A binder that lies across two helices must cover their hydrophobic side chains while accommodating the charged ones between them. The target here, a DUF465 domain-containing protein from Alcanivoracaceae, poses this problem with a largely helical site where leucines sit among glutamates, arginines and a lysine.

Target sequence: MLGEIHSIHHEFPEHHARIDDLARSDPGFRSQIQEHDKLDKRIRGLELRESPIGDEEMEALKRHRLQLKDQILKRLLNGA

Starting nanobody: EVQLVESGGGLVQAGGSLRLSCAASGFTFSDNILGWYRQAPGKQRVVVASILFMGSTYYANSVKGRFTISRDNAKNTVYLQMNSLKPEDTAVYYCARWELLPGEVNISWGQGTQVTVSS

In silico complex, binder last:
């Protein structure tokens, strides 16, 4: 959807304060958030335009997004 | 013109190491995913490792802990450090660039470099 604000904040609304705290203090975590949200925006843009990208290529992009999401969630749950 | 040129392949004994390089020209690395794929004889080309726009990395389970992808934006070069090589790592290794634009993706491939791991 064009105009969405944040995909990670949308995915984990119960963690948004912790996301903000970690992103302020940990540049690596902030980079993971930014990279996930950028990738998610590109994936959604491809889906909205019914791009001629192959199924295997789209699956690869979605695997990257899922890996970033899992890493972010693990960090949120572990307190580090 | 986008070009990707792989180098560093060769014959190595099991347990050895190789470092692959992919020199890129015709584009800047921003908004690109760079990666290494491999194709063993009789098999499909599969992803080995990727590095995203800001440096996040992805590895196939079969190479995790043994292979490391990295990039040098100043040299427009991406690397694959391969340690603890096994005969099953034998394949042609391809460098790939995925340019992600709003609503569009452009994929470029190198010509490949052979890696052969003997026991």
């Amino acid at each position: 959807m064009l105009g969405e604000i944040h995909s990670i904040h949308h995915e984990f609304p119960e963690h948004h304060a912790r996301i903000d705290d970690l992103a302020r203090s940990d540049p690596g975590f902030r980079s993971q958030i930014q990279e996930h949200d950028k990738l998610d925006k590109r994936i959604r843009g491809l889906e909205l335009r019914e791009s001629p990208i192959g199924d295997e290529e789209m699956e690869a992009l979605k695997r990257h997004r899922l890996q970033l999401k899992d890493q972010i969630l693990k960090r949120l749950l572990n307190g580090a | 013109e986008v070009q990707l040129v792989e180098s560093g392949g060769g014959l190595v004994q099991a347990g050895g190491s190789l470092r692959l390089s992919c020199a890129a020209s015709g584009f800047t690395f921003s908004d690109n995913i760079l990666g290494w794929y491999r194709q063993a004889p009789g098999k499909q080309r599969v992803v080995v490792a990727s590095i995203l726009f800001m440096g996040s990395t992805y590895y196939a389970n079969s190479v995790k802990g043994r292979f490391t992808i990295s990039r040098d934006n100043a040299k427009n070069t991406v690397y694959l450090q391969m340690n603890s090589l096994k005969p099953e790592d034998t394949a042609v290794y391809y460098c790939a660039r995925w340019e992600l634009l709003p609503g569009e993706v452009n994929i470029s491939w190198g010509q490949g470099t052979q890696v052969t791991v003997s026991s």

All structures and binding outcomes here are computed predictions, and none has been checked by experiment. Residues are numbered sequentially along each chain, and substitutions always belong to the binder.

Round 1 combines D31W in CDR1 with W98L in CDR3. Asp31 forms salt bridges with target Lys38 and Arg42, while Trp98 rests against target Glu57 and Leu61. The variant's predicted affinity sinks far below that of the start. No reliable pose emerges, and either the lost charge pairing or the lost aromatic surface could be responsible.

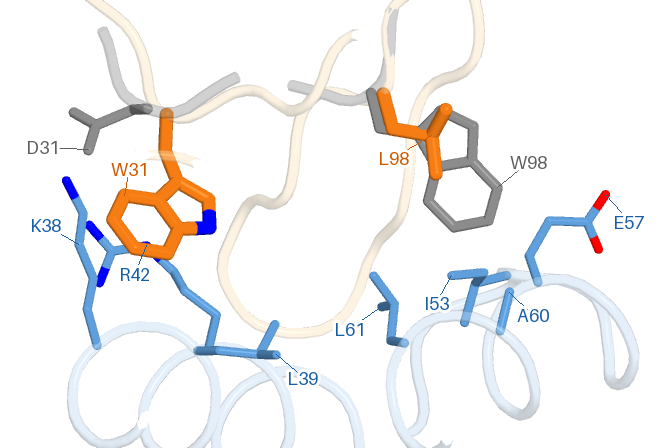
D31W and W98L are overlaid on the earlier pose near target Lys38, Arg42, Glu57 and Leu61, with old side chains gray, new ones orange and target residues blue. These views use one predicted model apiece and draw its polar contacts as dashes; only those that persist from model to model count as bonds in the text.

Round 2 tries D31A with S56R and T57Y in CDR2. Asp31 makes its salt bridges, Ser56 hydrogen-bonds to target Glu35, and Thr57 has a backbone hydrogen bond with target Gln67. Together, the substitutions make modelled binding much weaker. The binder cannot be placed with confidence, and the three effects cannot be separated here.

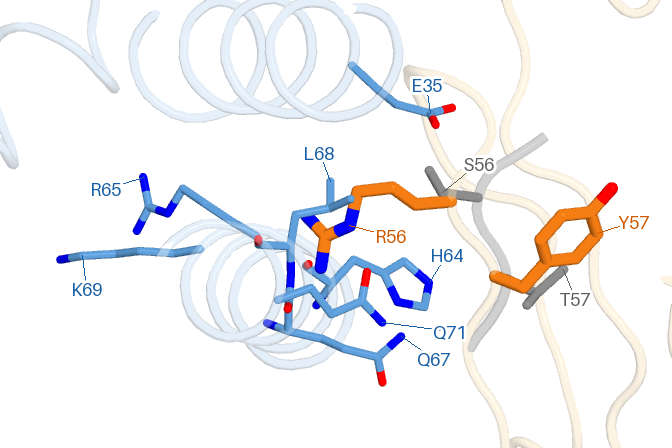
S56R and T57Y are overlaid near target Glu35 and Gln67.

Round 3 pairs I33W in CDR1 with E104N in CDR3. Ile33 only grazes target Leu61 and His64, as Glu104 does target Leu46 and Ser51. The model estimates that the pair diminishes binding. The pose is uncertain, and such faint original contacts offer little explanation.

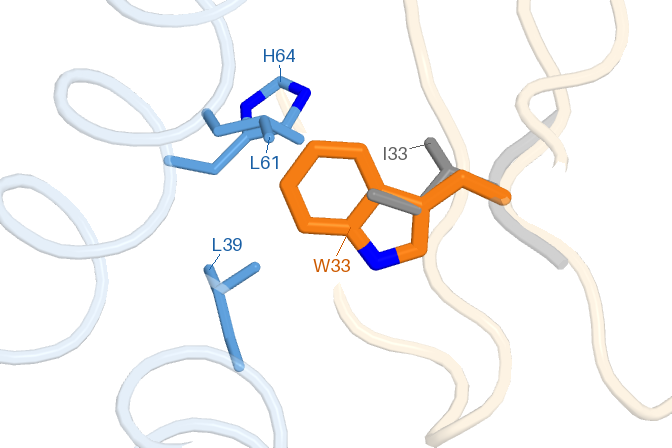
I33W is overlaid near target Leu61 and His64.

Round 4 introduces M54K in CDR2 and G103N in CDR3. Met54 lies against target Gln34 and Glu35, while Gly103 skims the target around Gly45 and Arg49. The computed outcome is about flat, so the start is retained. Lys54 still touches target Glu35 and Asn103 reaches target Arg49. New hydrogen bonds elsewhere may offset lost contacts with target Lys38, Leu39 and Arg42.

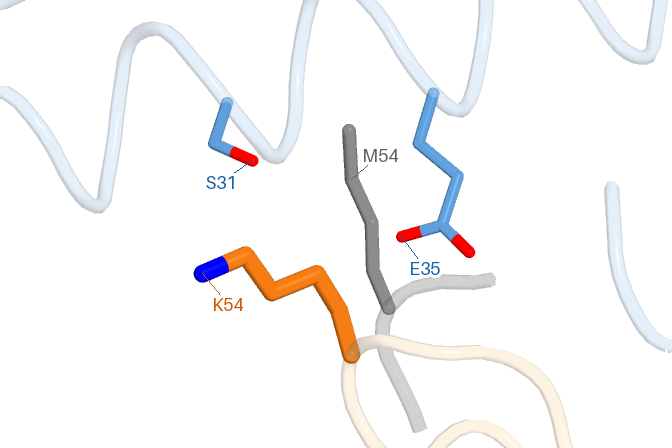
M54K is shown in the new pose beside target Ser31 and Glu35.

Round 5 tests S56R alone, replacing the serine that hydrogen-bonds to target Glu35. Predicted affinity falls far below that of the best design so far, and no dependable pose remains. Although arginine complements glutamate in charge, it is probably too long for this position. This substitution could by itself account for round 2.

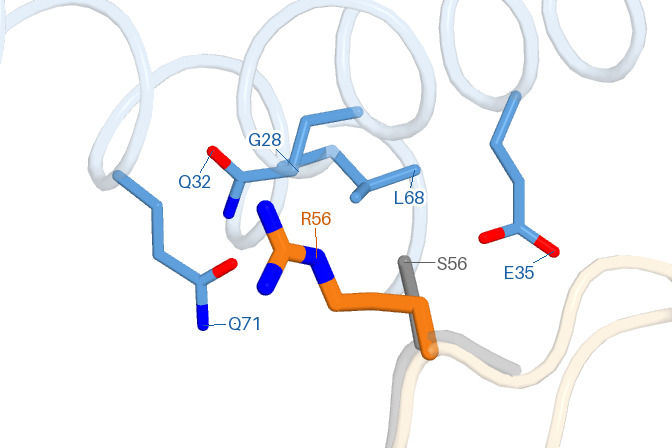
S56R is overlaid near target Glu35 and Leu68.

Round 6 combines L52N and G103V. Leu52, in CDR2, nestles against target Glu35, His64 and Leu68, whereas Gly103 makes only glancing contact. The pair makes predicted binding weaker, with no clear placement. A polar amide may be a poor substitute for leucine here, though the valine could also contribute.

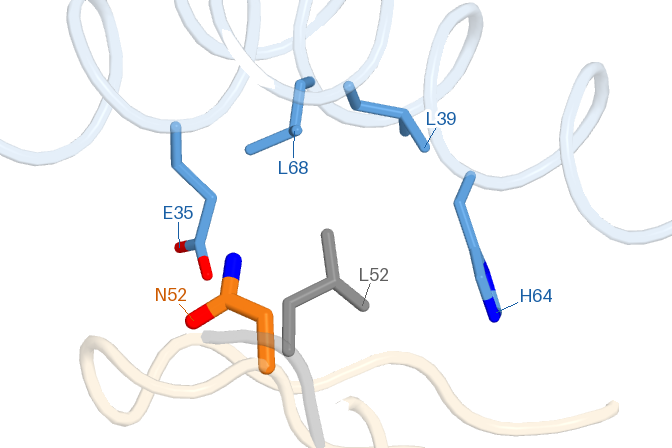
L52N is overlaid near target Glu35, His64 and Leu68.

Round 7 pairs D31W with P102Q in CDR3. Asp31 bridges to target Lys38 and Arg42, and Pro102 leans on that same arginine. The model estimates greatly diminished binding and finds no convincing pose. Disturbing both partners of the arginine is a possible cause.

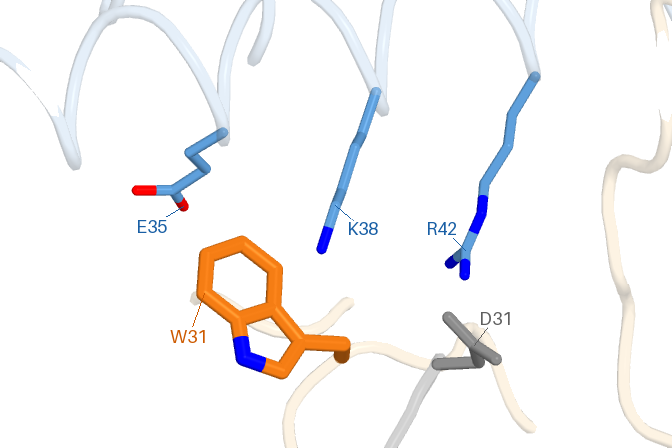
D31W is shown beside target Glu35, Lys38 and Arg42.

Round 8 makes the CDR2 substitution F53P. Phe53 covers target Lys38 and Leu39 and has a backbone hydrogen bond with target Glu35. The computed outcome is positive for binding, and F53P is carried forward. Pro53 hardly reaches the target and the binder's Asp31 loses its salt bridges, but framework residues Tyr37 and Val46 now engage target Glu57 and Glu56, respectively. The gain may therefore come from a shift in how the whole binder sits.

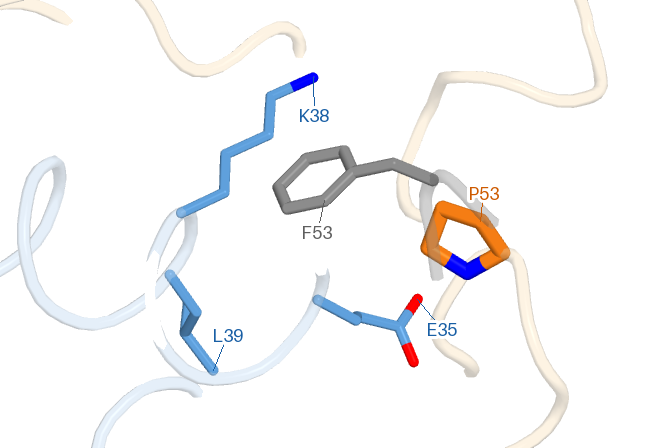
F53P is shown beside target Glu35, Lys38 and Leu39.

Round 9 adds M54L and G103Y. Met54 contacts target Glu35, and Gly103 brushes target Gly45, Leu46 and Arg49. Predicted affinity rises above that of the best design so far, and both are kept. Leu54 preserves the methionine's contacts and adds target Ser31, while Tyr103 lies over target Gly45 and Arg49. Either patch of added packing could explain the gain.

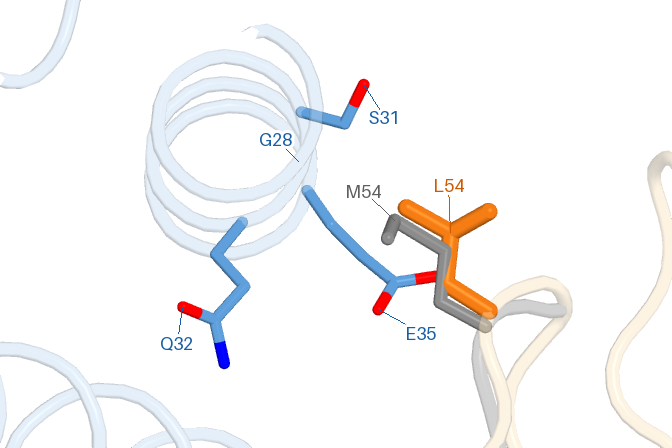
M54L is shown beside target Ser31 and Glu35.

Round 10 brings P53W, Y103G and E104Y. Pro53 and Glu104 scarcely touch the target, while Tyr103 covers target Gly45 and Arg49. The set makes modelled binding stronger, and all three are carried forward. Trp53 restores packing against target Lys38 and Leu39, and both it and the binder's Ser56 hydrogen-bond to target Glu35. Since Gly103 and Tyr104 make little contact, the tryptophan is a plausible contributor, but its effect is not isolated.

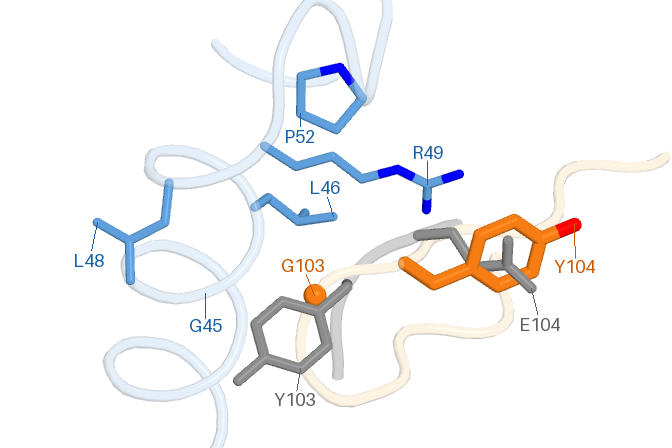
Y103G and E104Y are shown beside target Gly45, Leu46 and Arg49.

Round 11 tries W53P and G103L, replacing the ring over target Lys38 and Leu39 and the glycine near target Gly45. The model estimates sharply diminished binding. Leu103 gains contact with target Gly45 and Arg49, but Pro53 gives up the ring's packing, and binder positions 53 and 56 lose their hydrogen bonds to target Glu35. Proline was favorable in round 8, so its effect may depend on its neighbors and on what it replaces, or the leucine may share the cost.

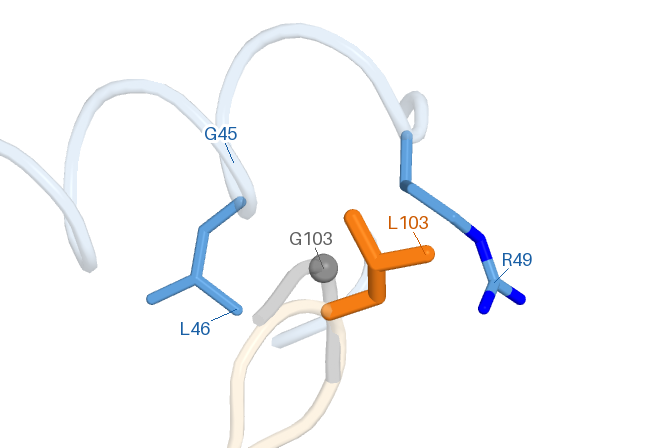
G103L is shown beside target Gly45, Leu46 and Arg49.

Round 12 combines L54H and G103Q. Leu54 sits against target Ser31 and Glu35, while Gly103 remains at the fringe. The computed outcome is strongly negative for binding, with no trustworthy pose. Histidine's rigid ring may fit poorly where leucine, methionine and lysine are accommodated, although the glutamine cannot be excluded.

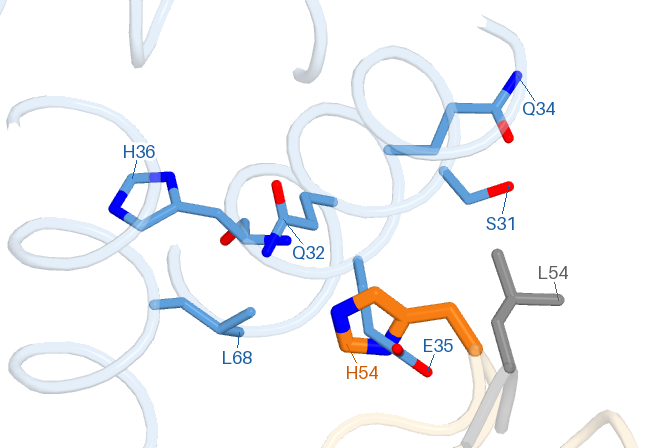
L54H is overlaid near target Ser31 and Glu35.

Round 13 pairs I51F in CDR2 with L100D in CDR3. Ile51 just reaches target His64, while Leu100 packs against target Arg42 and Leu61 and has a backbone hydrogen bond with the arginine. Predicted affinity drops far below that of the best design so far, and the pose is unresolved. Burying a carboxylate beside a leucine is likely costly, and the larger phenylalanine might also distort CDR2.

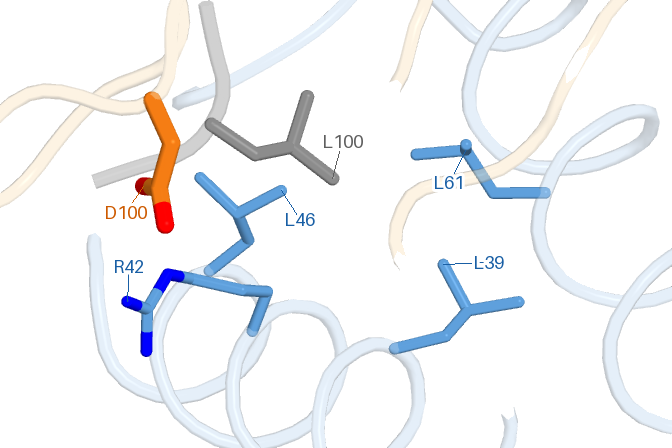
L100D is overlaid near target Arg42 and Leu61.

Round 14 tests L52N alone, where Leu52 now contacts target Glu35 and His64. The substitution makes predicted binding much weaker. Asn52 only grazes the target, and the framework's Val46 and Val47 lose their hold on target Glu56. The leucine's nonpolar bulk seems to help seat the wider interface.

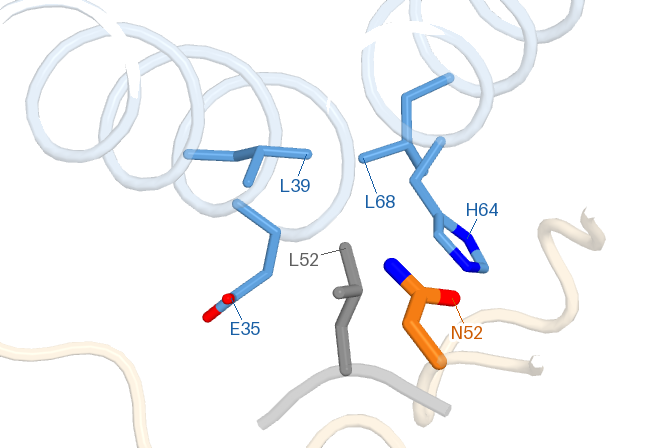
L52N is shown beside target Glu35, His64 and Leu68.

Round 15 introduces W53E, S56N and V105M. Trp53 covers target Lys38 and Leu39, Ser56 hydrogen-bonds to target Glu35 and His64, and Val105 in CDR3 meets target Leu46 and Ile53. The model estimates a large loss of binding and yields no secure placement. Repulsion between the new glutamate and target Glu35 is one possibility, and crowding at the other two positions is another.

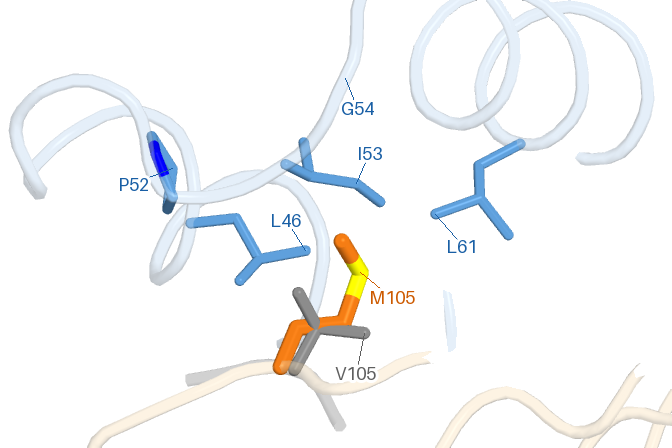
V105M is overlaid near target Leu46 and Ile53.

Round 16 tries L52V, shortening the side chain that meets target Glu35 and His64. The computed outcome is strongly negative for binding. Val52 still touches both, but the binder's Trp53 leaves target Lys38 and the framework loses contacts with target Glu56. Hydrophobicity alone appears insufficient without leucine's reach and shape.

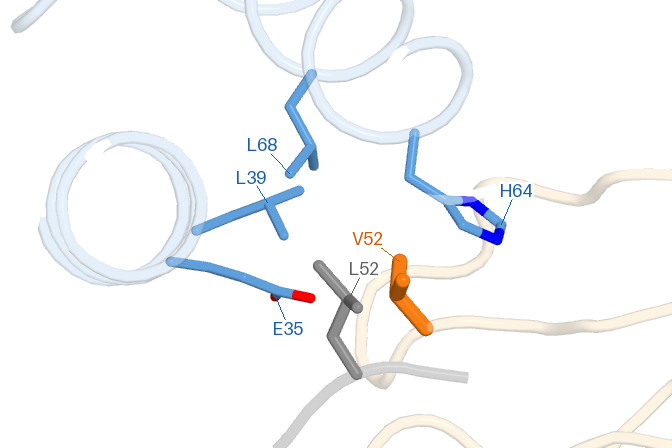
L52V is shown beside target Glu35 and His64.

Round 17 makes Y58L in CDR2, where Tyr58 rests on target Arg63 and His64. Predicted affinity rises above that of the best design so far, and Y58L is kept. Leu58 retains both contacts and adds target Ala60, while the binder's Tyr59 gains a backbone hydrogen bond with target Arg63. The smaller side chain may let this strand settle closer to the helix.

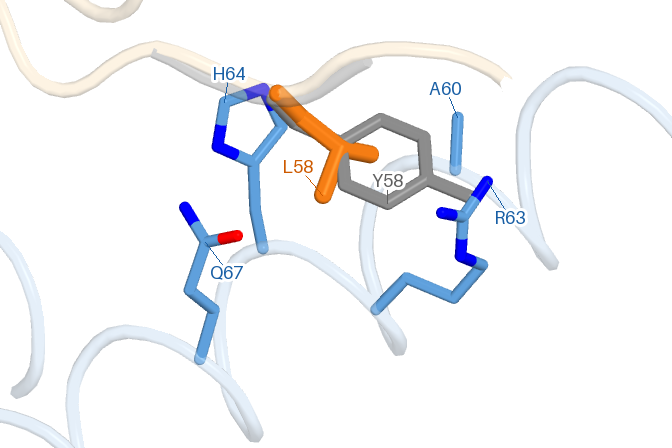
Y58L is shown beside target Ala60, Arg63 and His64.

Round 18 tests S56G. Ser56 has both side-chain and backbone hydrogen bonds with target Glu35. The substitution makes modelled binding essentially no different, and serine stays. Gly56 keeps the backbone bond, which suggests that the hydroxyl is dispensable.

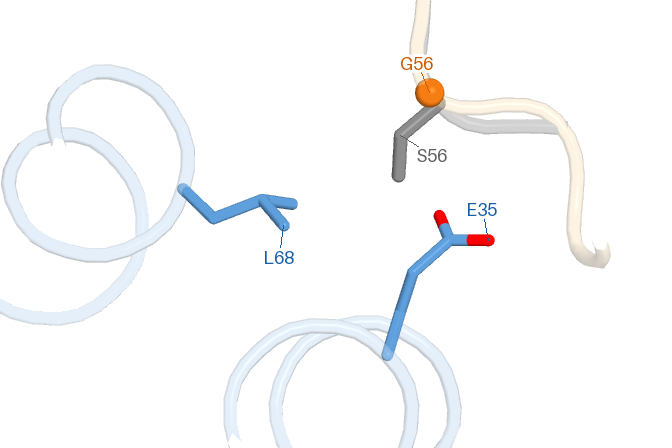
S56G is shown beside target Glu35 and Leu68.

The best design overall comes from round 17. It differs from the start by F53W, M54L, Y58L and E104Y, and is predicted to bind far better, with a confidently modelled interface.

Final sequence: EVQLVESGGGLVQAGGSLRLSCAASGFTFSDNILGWYRQAPGKQRVVVASILWLGSTLYANSVKGRFTISRDNAKNTVYLQMNSLKPEDTAVYYCARWELLPGYVNISWGQGTQVTVSS

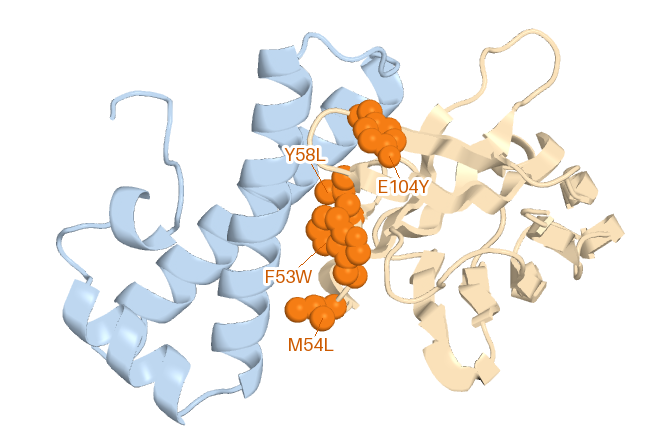
The whole final complex shows the target in pale blue and the binder in pale orange, with side chains that differ from the start as orange spheres.

Against this target, the predictions favor a binder whose CDR2 spans target Glu35 and His64. In that loop they prefer leucine at 52, a small residue at 56 that preserves the backbone hydrogen bond, and leucine over tyrosine at 58. They also favor the binder's Trp53 over target Lys38 and Leu39, and its Leu54 beside target Ser31, although each arrives with other substitutions. In CDR3, nonpolar Trp98, Leu100, Pro102 and Val105 cover the target around Arg42, Leu46 and Leu61, while framework Tyr37, Val46 and Val47 engage target Glu56 and Glu57.

The clearest things to avoid in the binder are asparagine or valine at 52 and arginine at 56. Acidic residues at 53 or 100, histidine at 54 and replacements of Asp31 are disfavored too, but only on the evidence of combined substitutions. Overall, the predictions appear to reward well-fitted nonpolar side chains and backbone hydrogen bonds more than simple matching of the target's charges.